# A Minibinder against the SpoIIAA-like Protein of *Marinifilum flexuosum*

The target is the SpoIIAA-like protein from *Marinifilum flexuosum*.

Target sequence: MADVVYDKVEVKNSCVIIRSFYGFVEIHEVLDSFLHMRDSLICKNVIGIVTDFESANLNFKLSDLEIVVKHINNEGIYKNIKLAIVVDTPKKTVFPIIAQAKLKEAKLKPFASLKAAMNWVCN
Starting binder, the first baseline: SKLMRKQEELVGEGKETTILGAVEFIVAWLEEDEEIEDEPEEALEIIDELEELVDEFGDDDSPQTKKLKKDLKKLRKKFKKLAKEKAAQ

Predicted complex (target, then binder):
């Protein structure tokens, strides 16, 4: 079971959502977080979503990614939003790399630090 | 470690990651990670995904693509053996 903390960061006339996962993360919690952002946090000035997994243990399999990849591919809202994923270990990095390859229009990229992720989503 | 350094090269600040570069990273991880050896069915699933990426994005004439195909074949043989051993326990 995971806790998710959201921060909105203003960058000039735009906004970046930072979501930080803590604890043992199940795949349905990742999907529920996307649904929450879609329904409550994303507006037209959101240019990036930074997902921070540095304090998370990813408790799901690679095959479980299909439900998240399908959600992102089916929702037009994400095509103009950069999806940065902060991962601190090689094992965690496998997931966003595979997701990146399966996404049609959305931009998703893994990073080793929050600083690098923020730089990418803002430029 | 080598793997951590390779991660930094692939996902470092501002760098673009090629699909085949990402495949190389995951191949290195499969070769080095001891925990994945306890999950050979998951490893085989990952290898299937990597082979699809190499087939789609690789250049059959390039040394990189040829090496990746060879490495994936070797890894598949390893994890098929581990899956068979696990099933026999």
């Amino acid at each position: 079971m995971a806790d998710v903390v959201y921060d909105k960061v203003e960058v000039k006339n735009s906004c970046v959502i930072i979501r930080s996962f803590y604890g043992f993360v199940e795949i349905h919690e990742v999907l529920d977080s996307f649904l929450h952002m879609r329904d409550s946090l994303i507006c037209k000035n959101v240019i990036g979503i930074v997902t921070d997994f540095e304090s998370a243990n990813l408790n799901f399999k690679l095959s479980d990614l299909e439900i998240v990849v399908k959600h992102i591919n089916n929702e037009g809202i994400y095509k103009n939003i950069k999806l940065a994923i902060v991962v601190d270990t090689p094992k965690k990095t496998v997931f966003p790399i595979i997701a990146q390859a399966k996404l049609k229009e959305a931009k998703l990229k893994p990073f080793a630090s929050l600083k690098a992720a923020m730089n990418w989503v803002c430029n | 470690s080598k793997l951590m350094r390779k991660q930094e090269e692939l996902v470092g600040e501002g760098k673009e990651t090629t699909i085949l570069g990402a495949v190389e990273f995951i191949v290195a991880w499969l070769e080095e990670d001891e925990e994945i050896e306890d999950e050979p069915e998951e490893a085989l699933e990952i290898i299937d995904e990597l082979e699809e990426l190499v087939d789609e994005f690789g250049d059959d004439d390039s040394p990189q693509t040829k090496k990746l195909k060879k490495d994936l074949k070797k890894l598949r043989k390893k994890f098929k053996k581990l899956a068979k051993e696990k099933a026999a326990q």

Both the structures and the effects described here are computed by a structure prediction model, not measured, and real binding may differ.

## The Loop and the Start of Helix 1

The first mutant is Q7F/K15G/T17I, three swaps in the binder's long N-terminal loop. In the baseline, Gln7 rests on the target's Pro90 and hydrogen-bonds to Thr93, Lys15 uses its backbone to hydrogen-bond to Lys109, and Thr17 has no lasting contact. Compared with the baseline, Q7F/K15G/T17I is predicted to enhance affinity for the target by a large margin. The binder settles into a shifted pose. Phe7 covers Asp88, Thr89, Pro90, Thr93 and Ala112, Gly15 pairs backbone to backbone with Ala112, and Ile17 does the same with Pro110 while its side chain meets Pro110, Phe111 and Ala112. The added greasy surface probably helps, though the three swaps can't be separated. All three join the baseline.

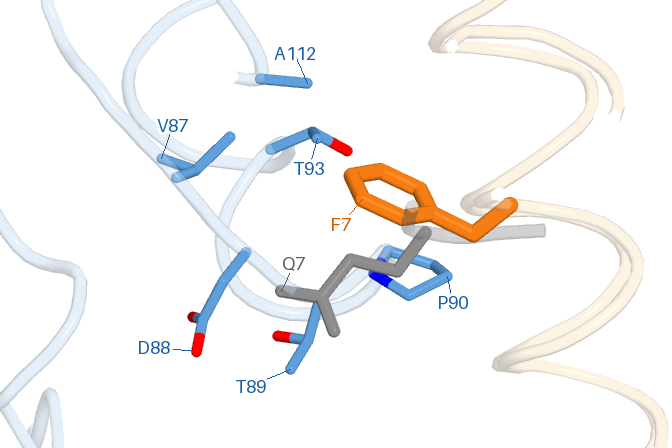
Q7F, with the old side chain in gray, the new one in orange and target residues Val87, Asp88, Thr89, Pro90, Thr93 and Ala112 in blue. Here and below, any dashes link polar atoms that lie close in one sampled model; the description keeps to bonds found in a majority of the models.

The next mutant, F7H/E42N, changes the new Phe7 and, on helix 3, Glu42, whose side chain hydrogen-bonds to the backbone of the target's Leu62. The model suggests that F7H/E42N leaves affinity for the target lower than before. His7 keeps only Ala112, and Asn42 loses the bond to Leu62. A smaller, more polar ring likely covers this patch less well, but the loss at position 42 may matter as much. The baseline stays.

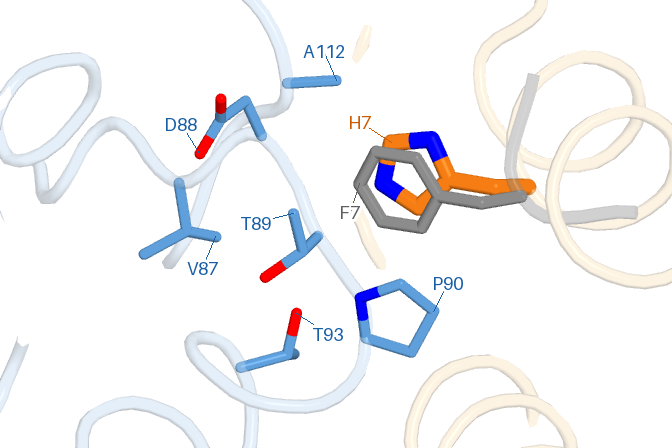
F7H near target residues Val87, Asp88, Thr89, Pro90, Thr93 and Ala112.

M4R/I19L/A87E follows. Met4, in the loop, touches Thr89; Ile19, at the start of helix 1, touches Ile97 and Gln100; Ala87, on helix 4, touches nothing on the target. M4R/I19L/A87E is likely a poorer binder than the baseline. Arg4 finds no steady partner, Leu19 keeps Ile97 but not Gln100, and Glu87 remains away from the target. Lost contact at positions 4 and 19 is a plausible cause, with the shares unknown. None of the swaps is kept.

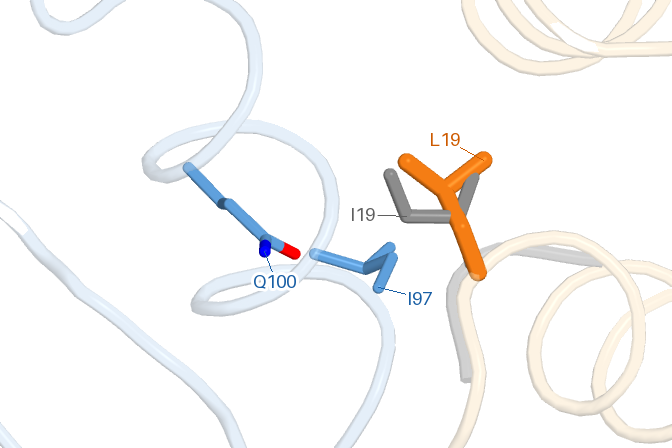
I19L near target residues Ile97 and Gln100.

## Helix 1 along Pro90, Thr93 and Ile97

F25W/D71E pairs a swap on helix 1 with one on helix 4. Phe25 sits against Pro90, while Asp71 is clear of the target. With F25W/D71E, the predicted affinity of the binder for the target rises. Trp25 spreads over Asp88, Thr89, Pro90 and Thr93, taking over ground that Phe7 held, and Phe7 is left with Ala112. The larger aromatic surface is the likely reason, since Glu71 still touches nothing, though position 71 was not tested alone. Both swaps carry forward.

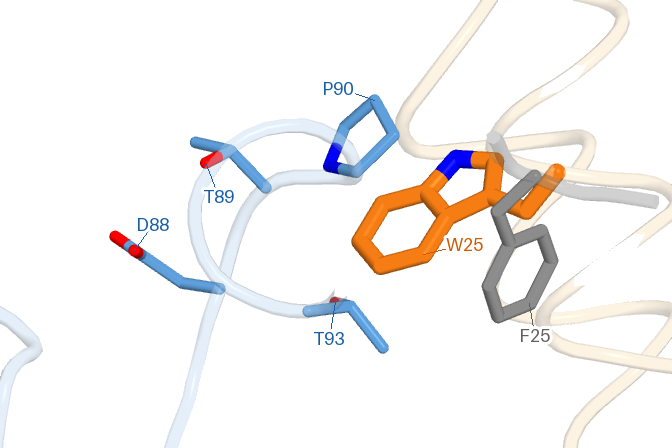
F25W near target residues Asp88, Thr89, Pro90 and Thr93.

In F7W/A22E/E45K, Phe7 starts out against Ala112, Ala22 on helix 1 against Ile97, and Glu45 on helix 3 lightly against Leu62 and Ser63. Compared with the baseline, F7W/A22E/E45K is predicted to reduce affinity for the target. The pose shifts: Trp7 moves to Val87, and Glu22 keeps Ile97 and gains a hydrogen bond to Gln100, but Gly15 loses its backbone pairing and Glu16 loses Lys109 and Phe111. The bulkier side chains may not fit without disturbing the loop. The baseline is unchanged.

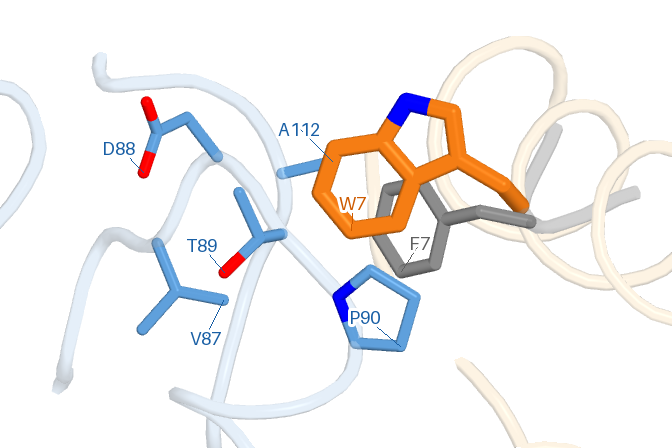
F7W near target residues Val87, Asp88, Thr89, Pro90 and Ala112.

W25N/W29D replaces both tryptophans of helix 1. Trp25 covers Asp88, Thr89, Pro90 and Thr93; Trp29, one turn on, covers Pro90 and Lys91. The model suggests that W25N/W29D leaves affinity for the target much lower than before. Asn25 holds only Pro90, and Asp29 has just a faint contact with Lys91. Phe7 swings back over Asp88, Thr89 and Pro90 without making up the difference. Small polar side chains probably can't replace so much aromatic surface. Both tryptophans stay.

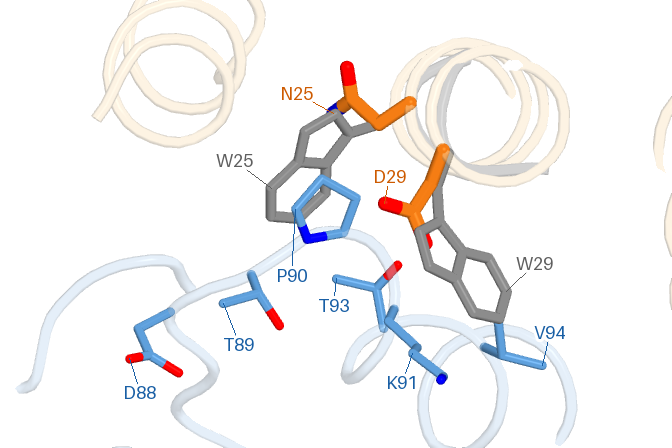
W25N and W29D near target residues Asp88, Thr89, Pro90, Lys91, Thr93 and Val94.

A22H/I26V/E42V changes Ala22, which meets Ile97; Ile26, which meets Pro90 and Val94; and Glu42, with its bond to the Leu62 backbone. A22H/I26V/E42V is likely a much poorer binder than the baseline. His22 reaches Thr93, Ile97 and Pro110, yet the pose shifts and Gly15 loses its pairing with Ala112. Val26 keeps only Val94, and Val42, which has no polar group in its side chain, loses the bond to Leu62. Any of the three could contribute, and none is adopted.

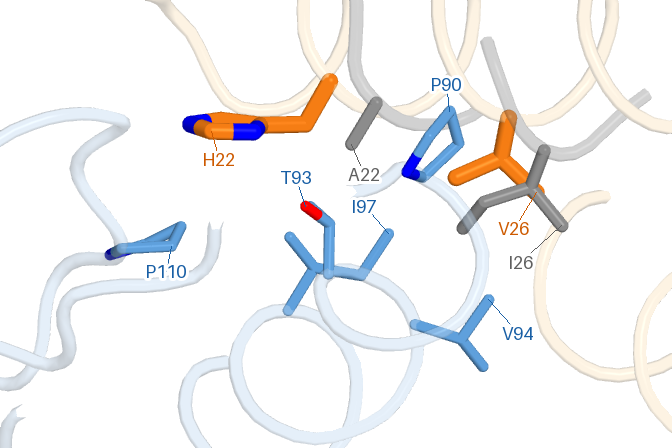
A22H and I26V near target residues Pro90, Thr93, Val94, Ile97 and Pro110.

## Helices 1 and 3 around Ile97

E39D/L53D/F57Y works around helix 3. Glu39, in the loop before it, lightly brushes Lys61; Leu53 lies near Ile97, Ile98 and Ala101; Phe57 grazes Ala101. With E39D/L53D/F57Y, the predicted affinity of the binder for the target falls. Asp39 gains a salt bridge with Lys61, but Asp53 keeps only a weak touch on Ile97 and Tyr57 has no lasting contact. A charge at position 53 is probably poorly suited to such a greasy surface. The baseline holds.

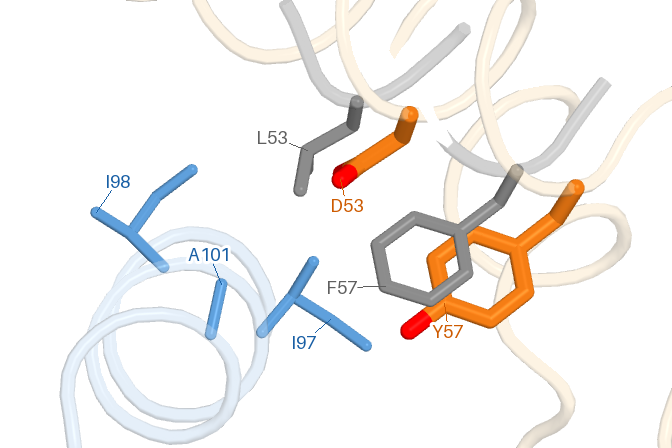
L53D and F57Y near target residues Ile97, Ile98 and Ala101.

In F7L/I26P/E56T, Phe7 touches Ala112, Ile26 touches Pro90 and Val94, and Glu56 on helix 3 touches nothing steadily. Compared with the baseline, F7L/I26P/E56T is predicted to reduce affinity for the target sharply. Leu7 still meets Ala112, and Pro26 keeps Val94 only. Elsewhere, Glu49 loses its salt bridge with Lys102, and Glu42 trades its bond to Leu62 for a salt bridge with Lys91. Proline tends to break helices, so I26P is a reasonable suspect, though not an isolated one. All three swaps are dropped.

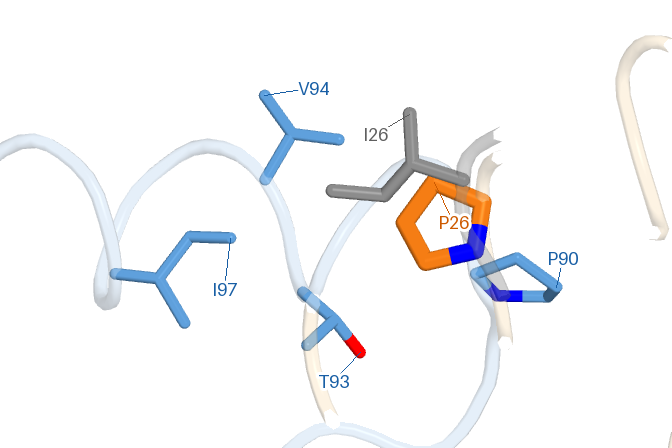
I26P near target residues Pro90, Thr93, Val94 and Ile97.

A22G is a single swap, so its effect can be read directly. Ala22 rests on Ile97. The model suggests that A22G leaves affinity for the target higher than before. Gly22 has only a trace of contact with Ile97, and Ile19 lets go of Ile97 too, so the contacts don't explain the gain. Relief of crowding is one possibility, in keeping with the poorer showing of the mutants with Glu or His here. Gly22 enters the baseline.

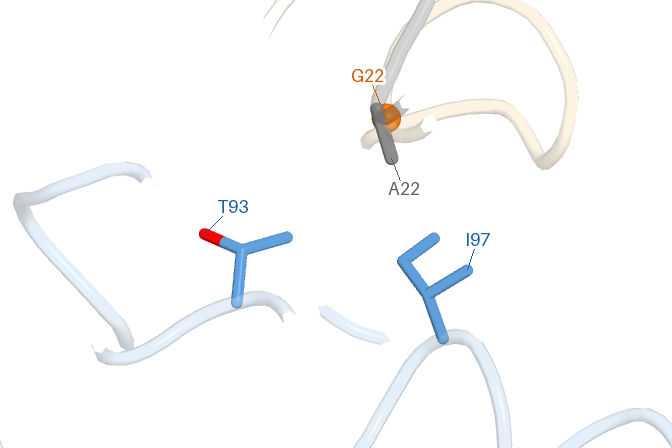
A22G near target residues Thr93 and Ile97.

## The Loop near Ala112 and Ala116

E13N/K86A changes Glu13 in the loop and Lys86 on helix 4, neither of which has a steady target contact. E13N/K86A is likely on par with the baseline. Asn13 and Ala86 also stay clear of the target, which fits the lack of effect. The baseline is left as it was.

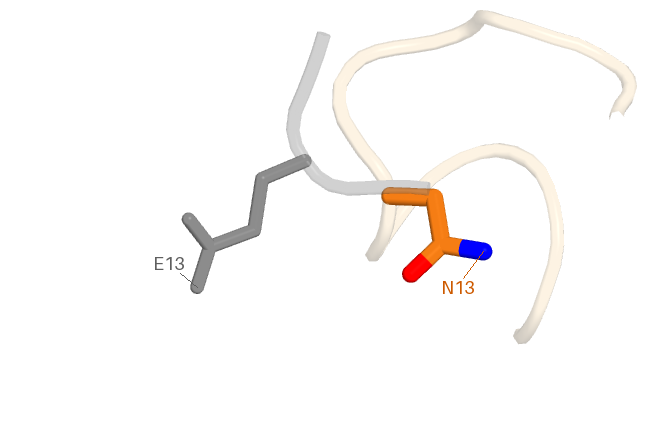
E13N, with no target residue close enough to be drawn.

G15L/E42A returns to Gly15, which lies lightly against Phe111, Ala112 and Ala116, and to Glu42 with its bond to Leu62. With G15L/E42A, the predicted affinity of the binder for the target falls. Leu15 presses on Ala116, while Ala42 can't make the hydrogen bond. The missing bond is a likely factor, but added bulk at position 15 could be another. Gly15 and Glu42 remain.

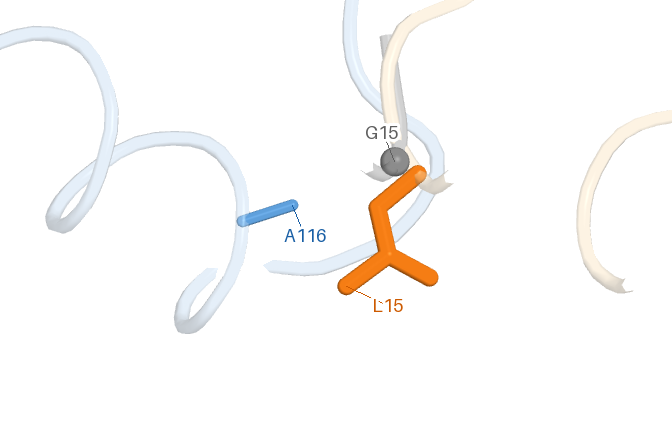
G15L near target residue Ala116.

F7P/E13N/R76K includes E13N again. Phe7 touches only Ala112, and neither Glu13 nor Arg76, on helix 4, has a lasting contact. Compared with the baseline, F7P/E13N/R76K is predicted to enhance affinity for the target. None of the three new residues touches the target steadily; instead, Ile17 picks up Ala112, and Leu53 settles on Ile97 and Ile98. Proline may stiffen the loop, but the contacts don't prove it, and the credit can't be divided. All three swaps join the baseline.

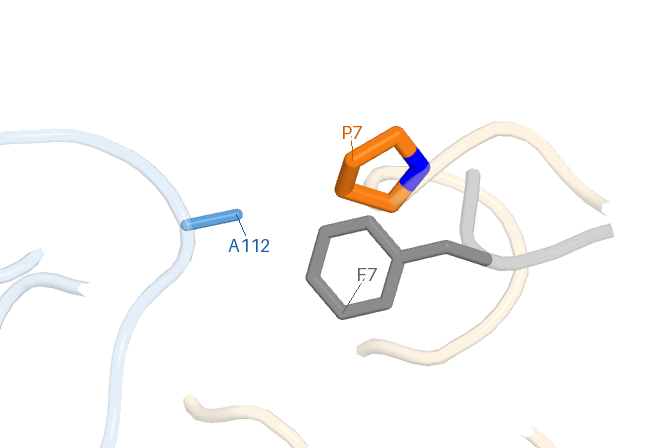
F7P near target residue Ala112.

## Helix 3 and the Residues Alongside

E39D/E45D/L53M changes Glu39, faintly in touch with Lys61; Glu45, faintly in touch with Leu62 and Ser63; and Leu53, against Ile97 and Ile98. The model suggests that E39D/E45D/L53M leaves affinity for the target where it was. Asp39 forms a salt bridge with Lys61, Asp45 keeps a weak touch on Leu62, and Met53 adds Ala101 to its contacts. Met is greasy and close to Leu in size, so it plausibly fits the same place. The baseline doesn't change.

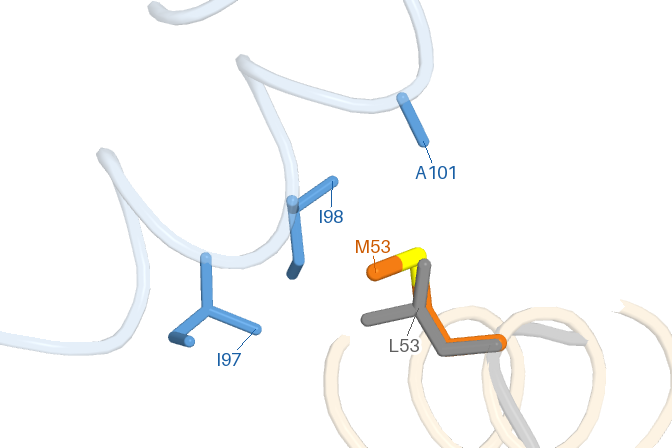
L53M near target residues Ile97, Ile98 and Ala101.

In E16W/I19N/E42L, Glu16 sits on Lys109 and Phe111, Ile19 on Gln100, and Glu42 on Lys61 while bonding to the Leu62 backbone. E16W/I19N/E42L is likely a poorer binder than the baseline. Trp16 extends to Trp120 and Asn19 hydrogen-bonds to Gln100, but Leu42 only skims Leu62. The new contacts apparently don't repay what is lost, perhaps including Glu42's hydrogen bond. The swaps are set aside.

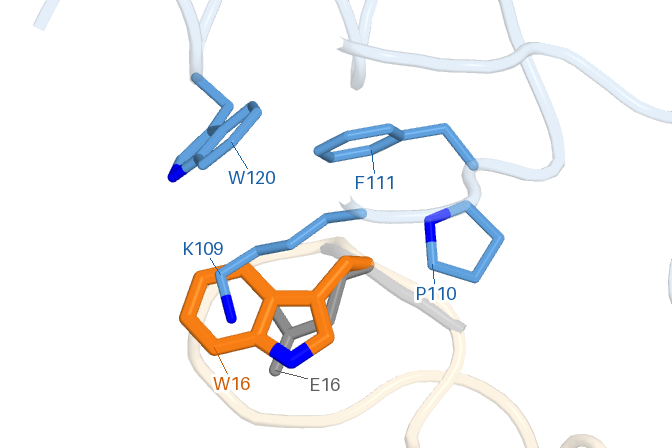
E16W near target residues Lys109, Pro110, Phe111 and Trp120.

W29E/E49F/L53I alters Trp29, on Pro90 and Lys91; Glu49, on Ile98 and in a salt bridge with Lys102; and Leu53, on Ile97 and Ile98. With W29E/E49F/L53I, the predicted affinity of the binder for the target falls steeply. Glu29 still meets Pro90 and Lys91, Phe49 touches Leu62, Ile98 and Lys102, and Ile53 trades Ile97 for Ala101. Phe49 has no charge to pair with Lys102, a likely part of the cost, alongside the lost tryptophan. The baseline stands.

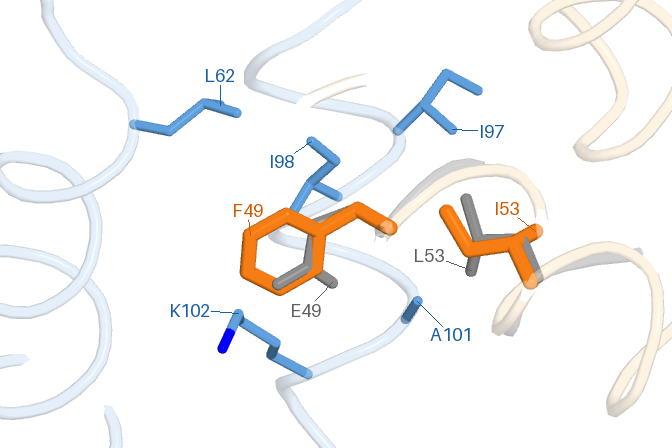
E49F and L53I near target residues Leu62, Ile97, Ile98, Ala101 and Lys102.

I19V/E42P/L53H changes Ile19, on Gln100; Glu42, with its contacts to Lys61 and Leu62; and Leu53, on Ile97 and Ile98. Compared with the baseline, I19V/E42P/L53H is predicted to reduce affinity for the target. His53 hydrogen-bonds to the backbone of Ile97 and touches Ile98 and Ala101, but Val19 has only light contacts and Pro42 has none that last. Losing Glu42's polar side chain may outweigh the new bond. No swap is kept.

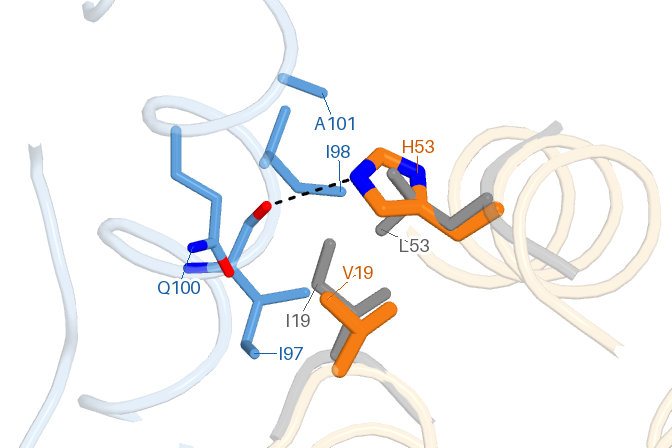
I19V and L53H near target residues Ile97, Ile98, Gln100 and Ala101.

L53F stands alone, replacing the Leu53 that lies on Ile97 and Ile98. The model suggests that L53F leaves affinity for the target lower than before. Phe53 keeps both isoleucines and adds Ala101, so more contact doesn't mean a better prediction. The larger ring may simply fit less comfortably. Leu53 stays.

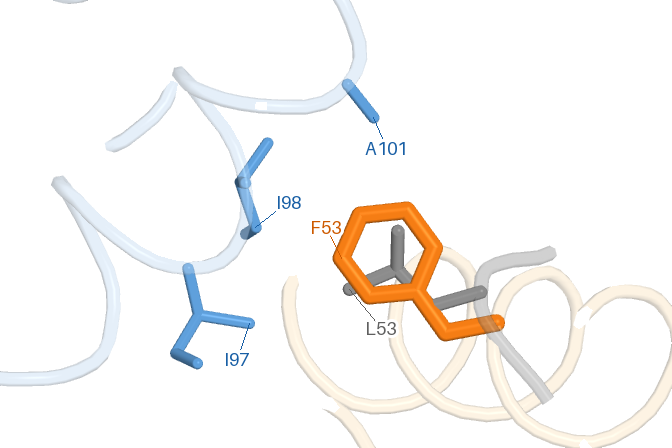
L53F near target residues Ile97, Ile98 and Ala101.

W25K/W29L/L53W removes both helix 1 tryptophans, from Asp88, Thr89, Pro90 and Thr93 and from Pro90 and Lys91, and puts one in place of Leu53 on Ile97 and Ile98. W25K/W29L/L53W is likely a much poorer binder than the baseline. The model can't place this mutant reliably on the target, so its new contacts can't be read. Loss of the aromatic surface on helix 1 is a plausible cause, but the three swaps are not separated.

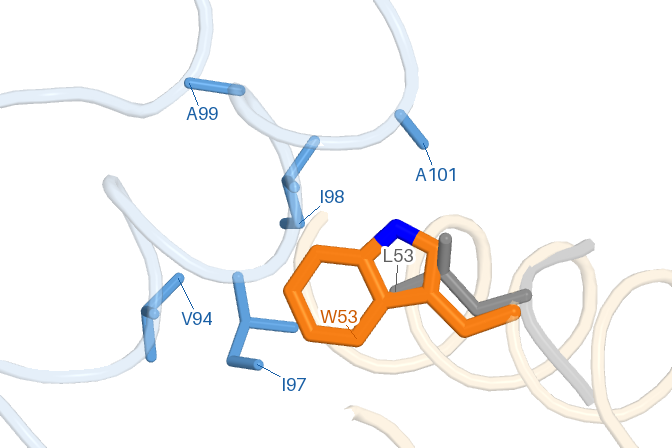
L53W, laid onto the earlier design's pose, near target residues Val94, Ile97, Ile98, Ala99 and Ala101.

The overall best is therefore the baseline set by F7P/E13N/R76K. It differs from the start by Q7P, E13N, K15G, T17I, A22G, F25W, D71E and R76K, and its predicted affinity is far higher than the starting design's.

Final binder: SKLMRKPEELVGNGGEITILGGVEWIVAWLEEDEEIEDEPEEALEIIDELEELVDEFGDDDSPQTKKLKKELKKLKKKFKKLAKEKAAQ

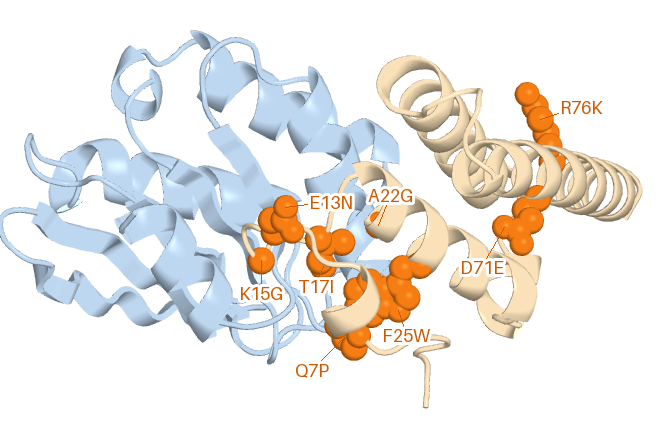
The whole final complex, with the target in pale blue, the binder in pale orange and the side chains that differ from the start as orange spheres.

## What This Target Wants from a Binder

The predictions favor broad aromatic side chains on helix 1 over the target's Pro90 patch: Trp25 across Asp88 to Thr93, and Trp29 on Pro90 and Lys91. Every mutant that gave up Trp29 fared much worse, always in company with other swaps. Position 22, close to Ile97, favors something very small, and glycine's benefit there was seen on its own.

On helix 3, position 53 wants a greasy side chain of moderate size against Ile97 and Ile98. Leucine serves well, methionine appears tolerated, and phenylalanine alone is predicted to be worse. Glu42, bonded to the Leu62 backbone, and Glu49, paired with Lys102, look worth keeping. Every mutant that replaced either one did worse, though never as a single swap.

In the loop, Gly15 and Ile17 came in with a large predicted gain and lie along Pro110 to Ala112, but their separate shares are unknown. Position 7 gives less certain advice: phenylalanine arrived with an early gain, then proline with a later one, once Trp25 had covered most of Phe7's ground.

The predictions advise against polar or charged replacements for the helix 1 tryptophans, proline within helix 1, and extra bulk at position 22 or 53. They also caution against counting contacts: a new salt bridge to Lys61 brought no clear gain, and Phe53 touched more of the target yet was predicted to bind less well.